# Shaping a minibinder against SecA, one swap at a time

The target was a sequence from Legionellaceae SecA, a subunit of the preprotein translocase that moves proteins across the bacterial membrane.

Target sequence: MNDELDSKKMNEMDILRLFYDEMVAQGVTREQVFLSIEEEAAAKLSQKIKAPVSVEDAQKLADICIANEWLERTTADPNYKYLSLTENGLQIVLVNQYT

Starting binder sequence: SNLVFNPGELIVFLRIKRRIRKAIIERIKELLREIDGLWERKEELQARAEYDGSALAEIKKTEREIDEKYAQVDALQAMLQAVMGLINEAKANN

Predicted starting complex, target first:
């Protein structure tokens, strides 16, 4: 299938939805979900948007989310391991899923 | 058969597995806090290493401790996925 209609760029909402979807799947609260934006997350994003997703592009979007305080690091380590969705990030996802 | 229950058994099974899930999540949070503290110590040691070469051995030790704790988090995440699989299978079968 040609995905020209699906050629929209992945954006920071797709990153936040990963956390939200996991929150719902596990039946837990946002602060109980820890996801690493690495190869596995990029593969999952690729499957969801039906387009290739590089780890580098996913991490650039994660940086945007962290800068906006929608995601936060769980340690002082400046990596992408075990990030967490903030209360503000949850609100952004909830608003966006109804637009 | 496995993971097919009467309603009373299902309630107990899910309660136990959800309690285990909660304990795993809490241990992960504890490990992440410990890593956070070790990273801060590593940064302090790196600054000290500019004028005190003995700090280099302490940095290496601290890095090993961080690696070991990330490995424990990785193992707990795998256990969490296994527990979630059991919960989901029990719900699907009943």
């Amino acid at each position: 299938m040609n995905d020209e209609l699906d050629s929209k760029k992945m954006n920071e909402m797709d990153i936040l939805r990963l956390f939200y979807d996991e929150m719902v799947a596990q039946g837990v609260t946002r602060e109980q979900v820890f996801l690493s934006i690495e190869e596995e997350a990029a593969a999952k994003l690729s499957q969801k948007i039906k387009a290739p997703v590089s780890v580098e592009d996913a991490q650039k979007l994660a940086d945007i989310c962290i800068a906006n305080e929608w995601l936060e690091r769980t340690t002082a380590d400046p990596n992408y391991k075990y990030l967490s969705l903030t209360e503000n990030g949850l609100q952004i996802v909830l608003v966006n899923q109804y637009t | 058969s496995n993971l097919v229950f009467n309603p009373g058994e299902l309630i107990v099974f899910l309660r136990i597995k959800r309690r285990i899930r909660k304990a795993i999540i809490e241990r992960i949070k504890e490990l992440l806090r410990e890593i956070d503290g070790l990273w801060e110590r590593k940064e302090e040691l790196q600054a000290r290493a500019e004028y005190d070469g003995s700090a280099l051995a302490e940095i290496k030790k601290t890095e090993r401790e961080i690696d070991e704790k990330y490995a424990q988090v990785d193992a707990l995440q795998a256990m969490l996925q296994a527990v979630m699989g059991l919960i989901n299978e029990a719900k699907a079968n009943n």

The site on the target combined helical residues Q26 and Q32 with loop residues, including V28, F34 and much of the stretch from T74 to Y82. The 94-residue minibinder faced it with two helices. All structures and outcomes here were model predictions, not experimental results. Each design made one swap in the binder and was compared with the best so far, called the working design.

## Around target F34 and the T74–Y82 loop

With Q77->P, the binder was predicted to be looser than the starting design, which stayed in place. On helix 2, binder Q77 had hydrogen-bonded to the backbone of target F34 and rested against target Y82. The variant could not be placed confidently on the target. Proline cannot make that bond and tends to disrupt helices, either of which could explain the loss.

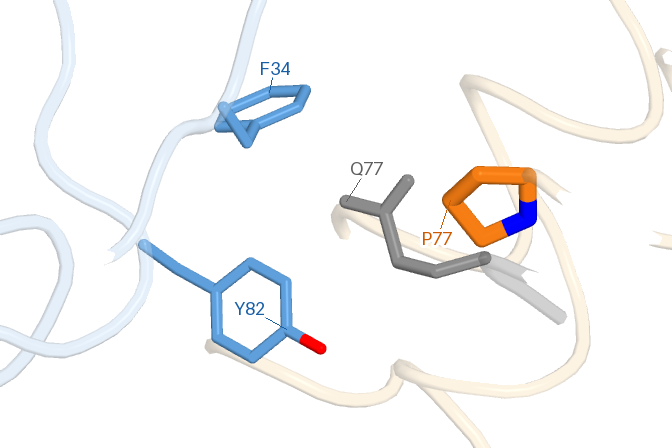
Q77->P near target F34 and Y82, with the old side chain gray, the new one orange and target residues blue. These views use one predicted model apiece and draw its polar contacts as dashes; only those that persist from model to model count as bonds in the text.

What E43->Y did to predicted binding was improve it greatly, and the swap was kept. Binder E43, on helix 1, had made no lasting contact, whereas tyrosine lay against target A76 and hydrogen-bonded to its backbone. This new hold on the loop apparently outweighed two losses: binder Y70's bond to target N79 and binder Q77's contact with target Y82.

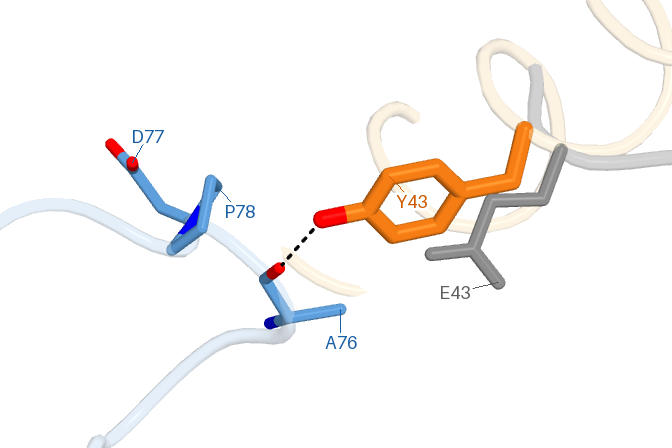
E43->Y beside target A76, D77 and P78.

The Y70->L variant, set against the working design, was a far weaker predicted binder and was dropped. Binder Y70, on helix 2, had hydrogen-bonded to target D77 and leaned on target K81 and Y82. Leucine has neither hydroxyl nor ring, but no reliable pose emerged to show whether that was the cause.

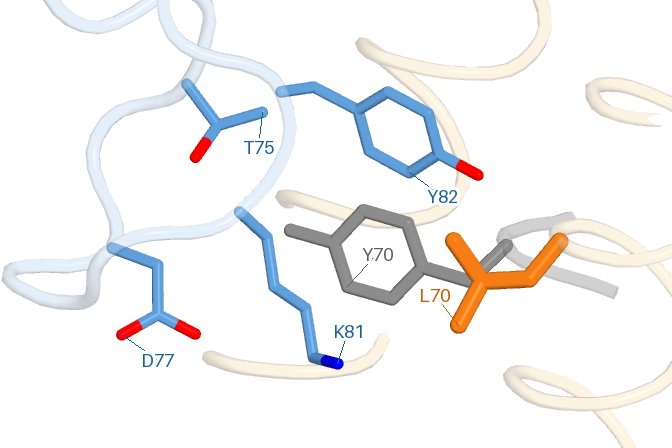
Y70->L among target T75, D77, K81 and Y82.

The thing to know about W39->K is that it sharply weakened the modelled interaction, so tryptophan stayed. From helix 1, its broad ring had covered target A76, D77 and P78. Lysine gave no dependable pose, perhaps because a thin, charged chain could not replace that surface.

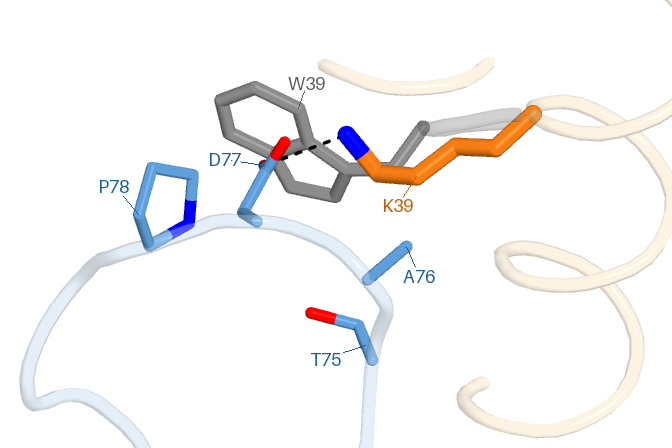
W39->K against target T75, A76, D77 and P78.

## Along helix 1

K22->D made the binder tighter in the prediction and joined the working design. Neither lysine nor aspartate touched the target consistently, so direct contacts did not explain the gain.

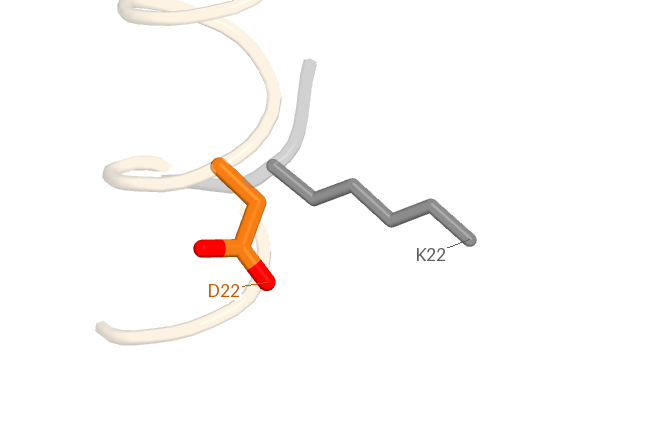
K22->D, with no target residue close enough to be drawn.

What L32->M did to computed binding was reduce it greatly, and leucine was retained. Binder L32 had nestled among target F34, T74, T75 and Y82, and methionine kept all but T74. Binder R21 also lost target Q26 and V28, and binder K29 lost target F34, although binder Y70 gained a backbone hydrogen bond with target Y82. The longer, unbranched chain may have shifted how the helix sat.

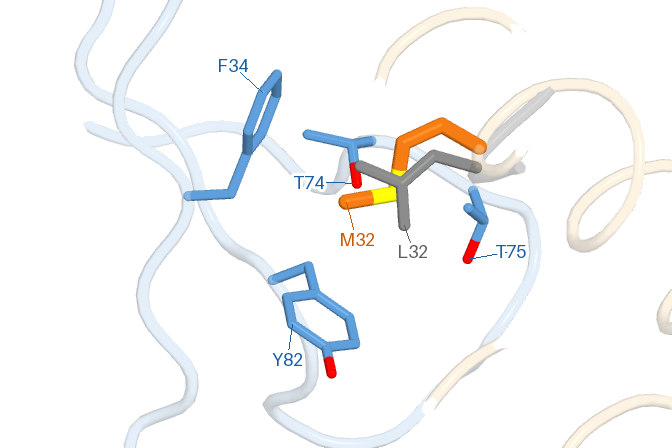
L32->M among target F34, T74, T75 and Y82.

Set against the working design, E40->V was predicted to bind about equally well and was not adopted. Binder E40 had rested on target A76, which valine only grazed, suggesting that this contact contributed little.

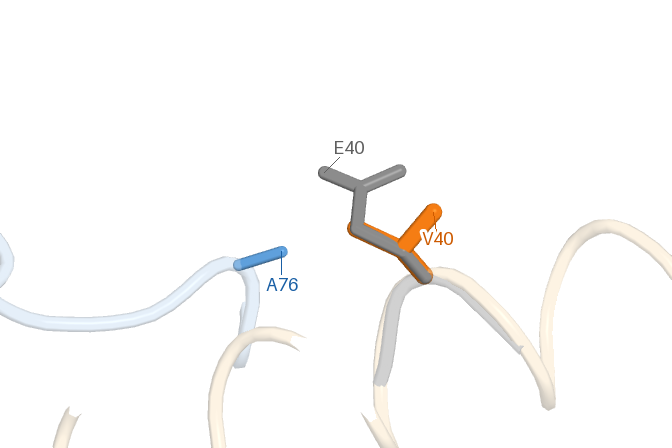
E40->V beside target A76.

## Along helix 2

The point about M84->V is that it strengthened the predicted interaction, and it was carried forward. Valine touched target Q26, as methionine had. Elsewhere, binder R21 gained a hydrogen bond to the backbone of target G27, and binder N88 gained one to that of target A25. The compact side chain plausibly let these neighbors settle closer.

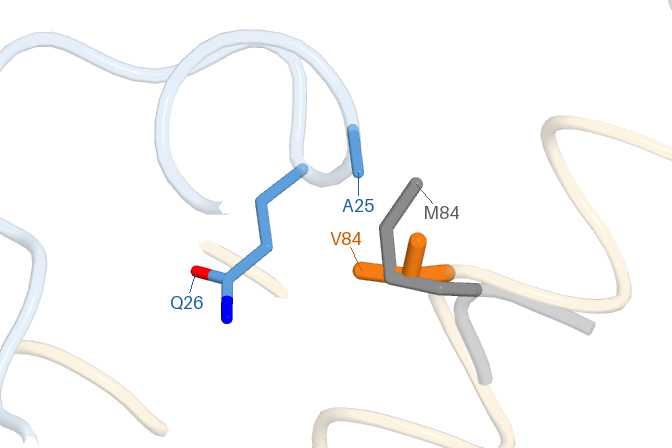
M84->V beside target A25 and Q26.

D67->E left the binder on par with the working design in the prediction, so aspartate stayed. The swap lengthened the side chain without changing its charge, and neither form held a contact with the target.

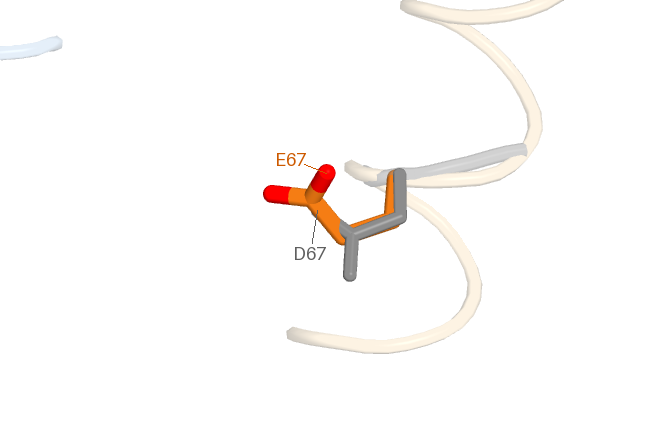
D67->E, with no target residue near enough to show.

What Y70->A did to predicted binding was essentially nothing, and it was not kept. Alanine gave up target D77 and K81 and only brushed target Y82, while binder L32 lost target T74. The earlier leucine result therefore probably reflected something about leucine itself, beyond the missing ring and hydroxyl. The contacts did not explain the difference.

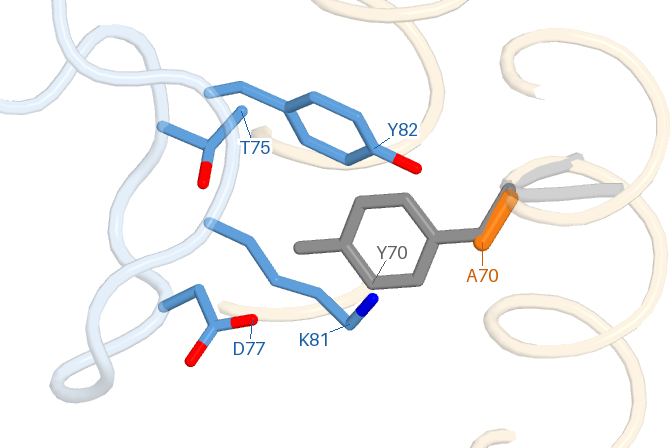
Y70->A among target T75, D77, K81 and Y82.

## Facing target Q32 and F34

The I25->R variant was a much weaker predicted binder than the working design and was discarded. Binder I25, on helix 1, had lain against target Q32. Arginine met target V28 instead, while binder R21 lost both that contact and its bonds to the backbone of target Q26 and G27. A second long, positive side chain one turn away may have displaced R21.

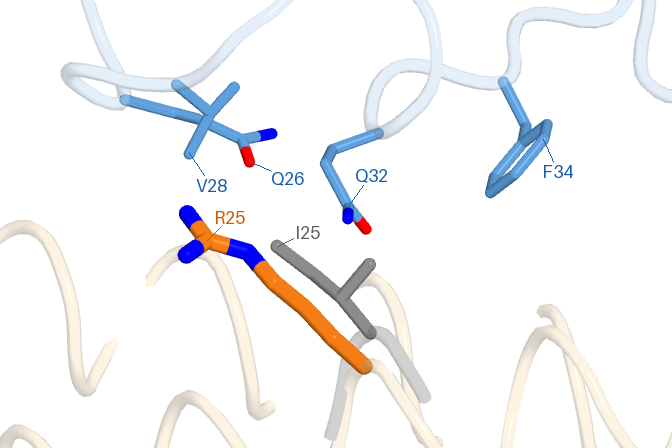
I25->R near target Q26, V28, Q32 and F34.

The thing to know about I25->S is that it weakened the modelled interaction, so isoleucine remained. Serine still touched target Q32, and binder D22 gained a hydrogen bond to that residue. However, binder R21 lost its bond to the backbone of target Q26, binder L80 its contact with Q26, and binder Q81 its bond to target E22. Isoleucine's nonpolar bulk probably helped keep this region aligned.

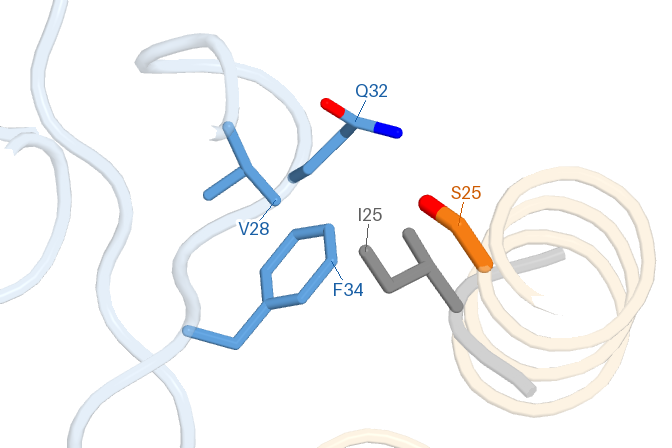
I25->S near target V28, Q32 and F34.

With I28->W, the binder was predicted to be far looser, and the swap was rejected. Binder I28, on helix 1, had contacted target F34. Tryptophan reached target Y82 as well, and binder W39 gained a hydrogen bond to target D77. Yet binder Q77 lost its bond to the backbone of target F34, suggesting that the large ring crowded a useful polar contact.

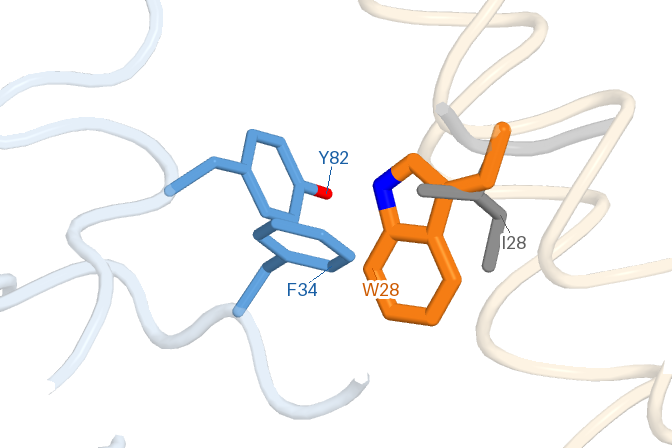
I28->W beside target F34 and Y82.

What L32->Y did to expected binding was cut it severely, and leucine again stayed. No trustworthy pose was found. The space that leucine had filled between target F34, T74, T75 and Y82 was probably too snug for a rigid ring with a polar tip.

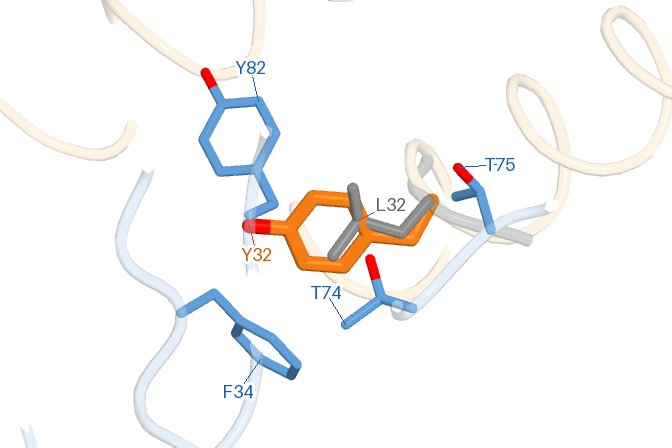
L32->Y among target F34, T74, T75 and Y82.

## The two ends of the site, at target Q26 and A76

Set against the working design, V84->H was a weaker predicted binder and was set aside. Histidine kept the contact with target Q26 and added a hydrogen bond to it. But binder R21 and N88 lost their bonds to target G27 and A25, and binder L80 lost target Q26. Like methionine, histidine may have been too large to let the surfaces close.

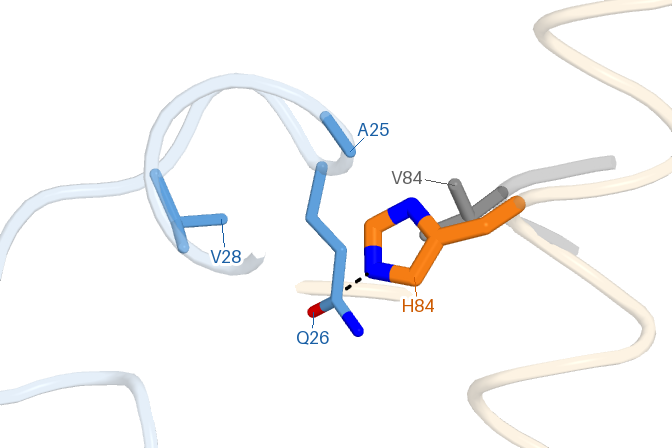
V84->H near target A25, Q26 and V28.

The point about E40->Y is that it left the modelled interaction much as it was, so glutamate remained. Both side chains rested on target A76. Together with the valine result, this suggested a tolerant position.

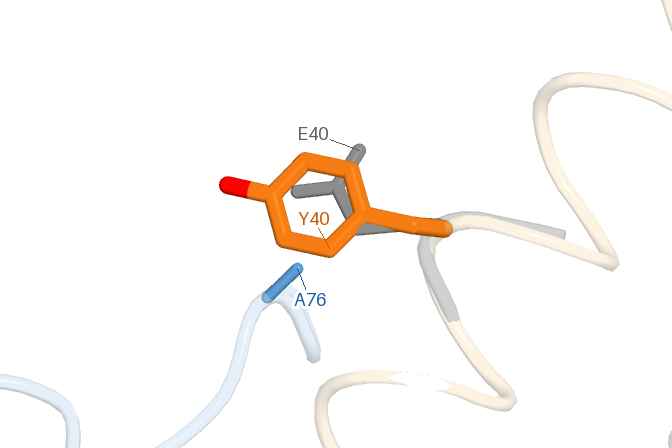
E40->Y beside target A76.

W39->K, tried again on the updated working design, gave a far looser predicted binder and was dropped. Once more, the binder could not be placed with confidence. The intervening swaps apparently could not make up for removing the ring from target A76, D77 and P78.

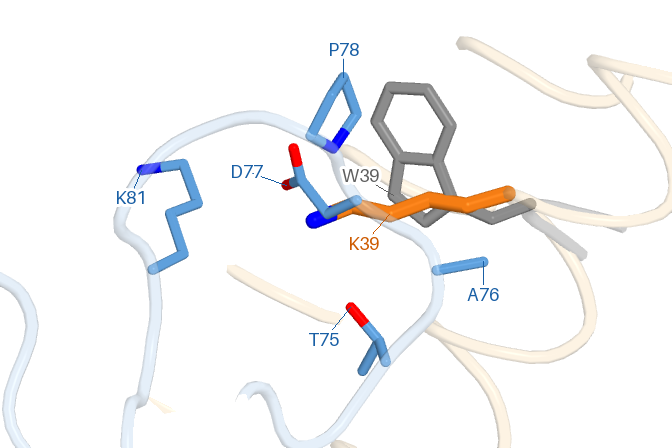
W39->K laid onto the earlier design's pose, near target T75, A76, D77, P78 and K81.

## The whole interface

The best design carried E43->Y, K22->D and M84->V. It was predicted to bind far better than the start, and its interface was modelled with confidence.

Final binder sequence: SNLVFNPGELIVFLRIKRRIRDAIIERIKELLREIDGLWERKYELQARAEYDGSALAEIKKTEREIDEKYAQVDALQAMLQAVVGLINEAKANN

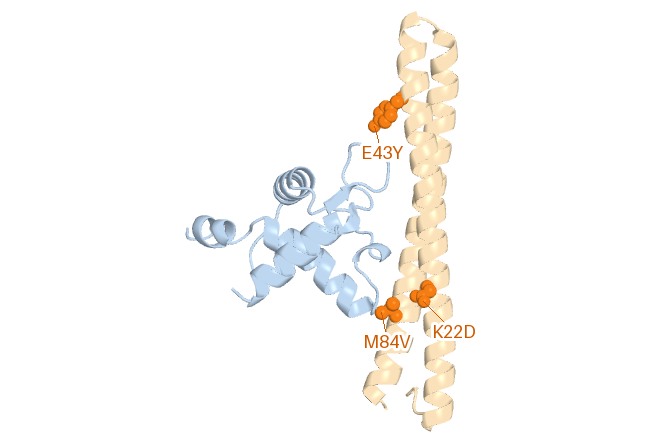
The final complex, with the target pale blue, the binder pale orange and side chains that differ from the start as orange spheres.

On binder helix 1, the predictions favored closely fitted, branched nonpolar side chains: I25 against target Q32, I28 against target F34, and L32 between target F34 and the T74–Y82 loop. Farther along, they favored aromatic rings, W39 and Y43, around target A76. They also preferred aspartate to lysine at binder position 22, for no visible reason.

On helix 2, they favored Q77, bonded to the backbone of target F34, and a compact V84 at target Q26, which seemed to let binder R21 and N88 reach the target backbone. Binder positions 40 and 67 tolerated the swaps tried, while position 70 accepted alanine but not leucine.

The binder swaps to avoid, by these predictions, were proline at 77, lysine at 39, arginine or serine at 25, and longer or bulkier side chains at 28, 32 and 84. Where such side chains added a contact of their own, they cost their neighbors hydrogen bonds to the target backbone, and predicted binding fell.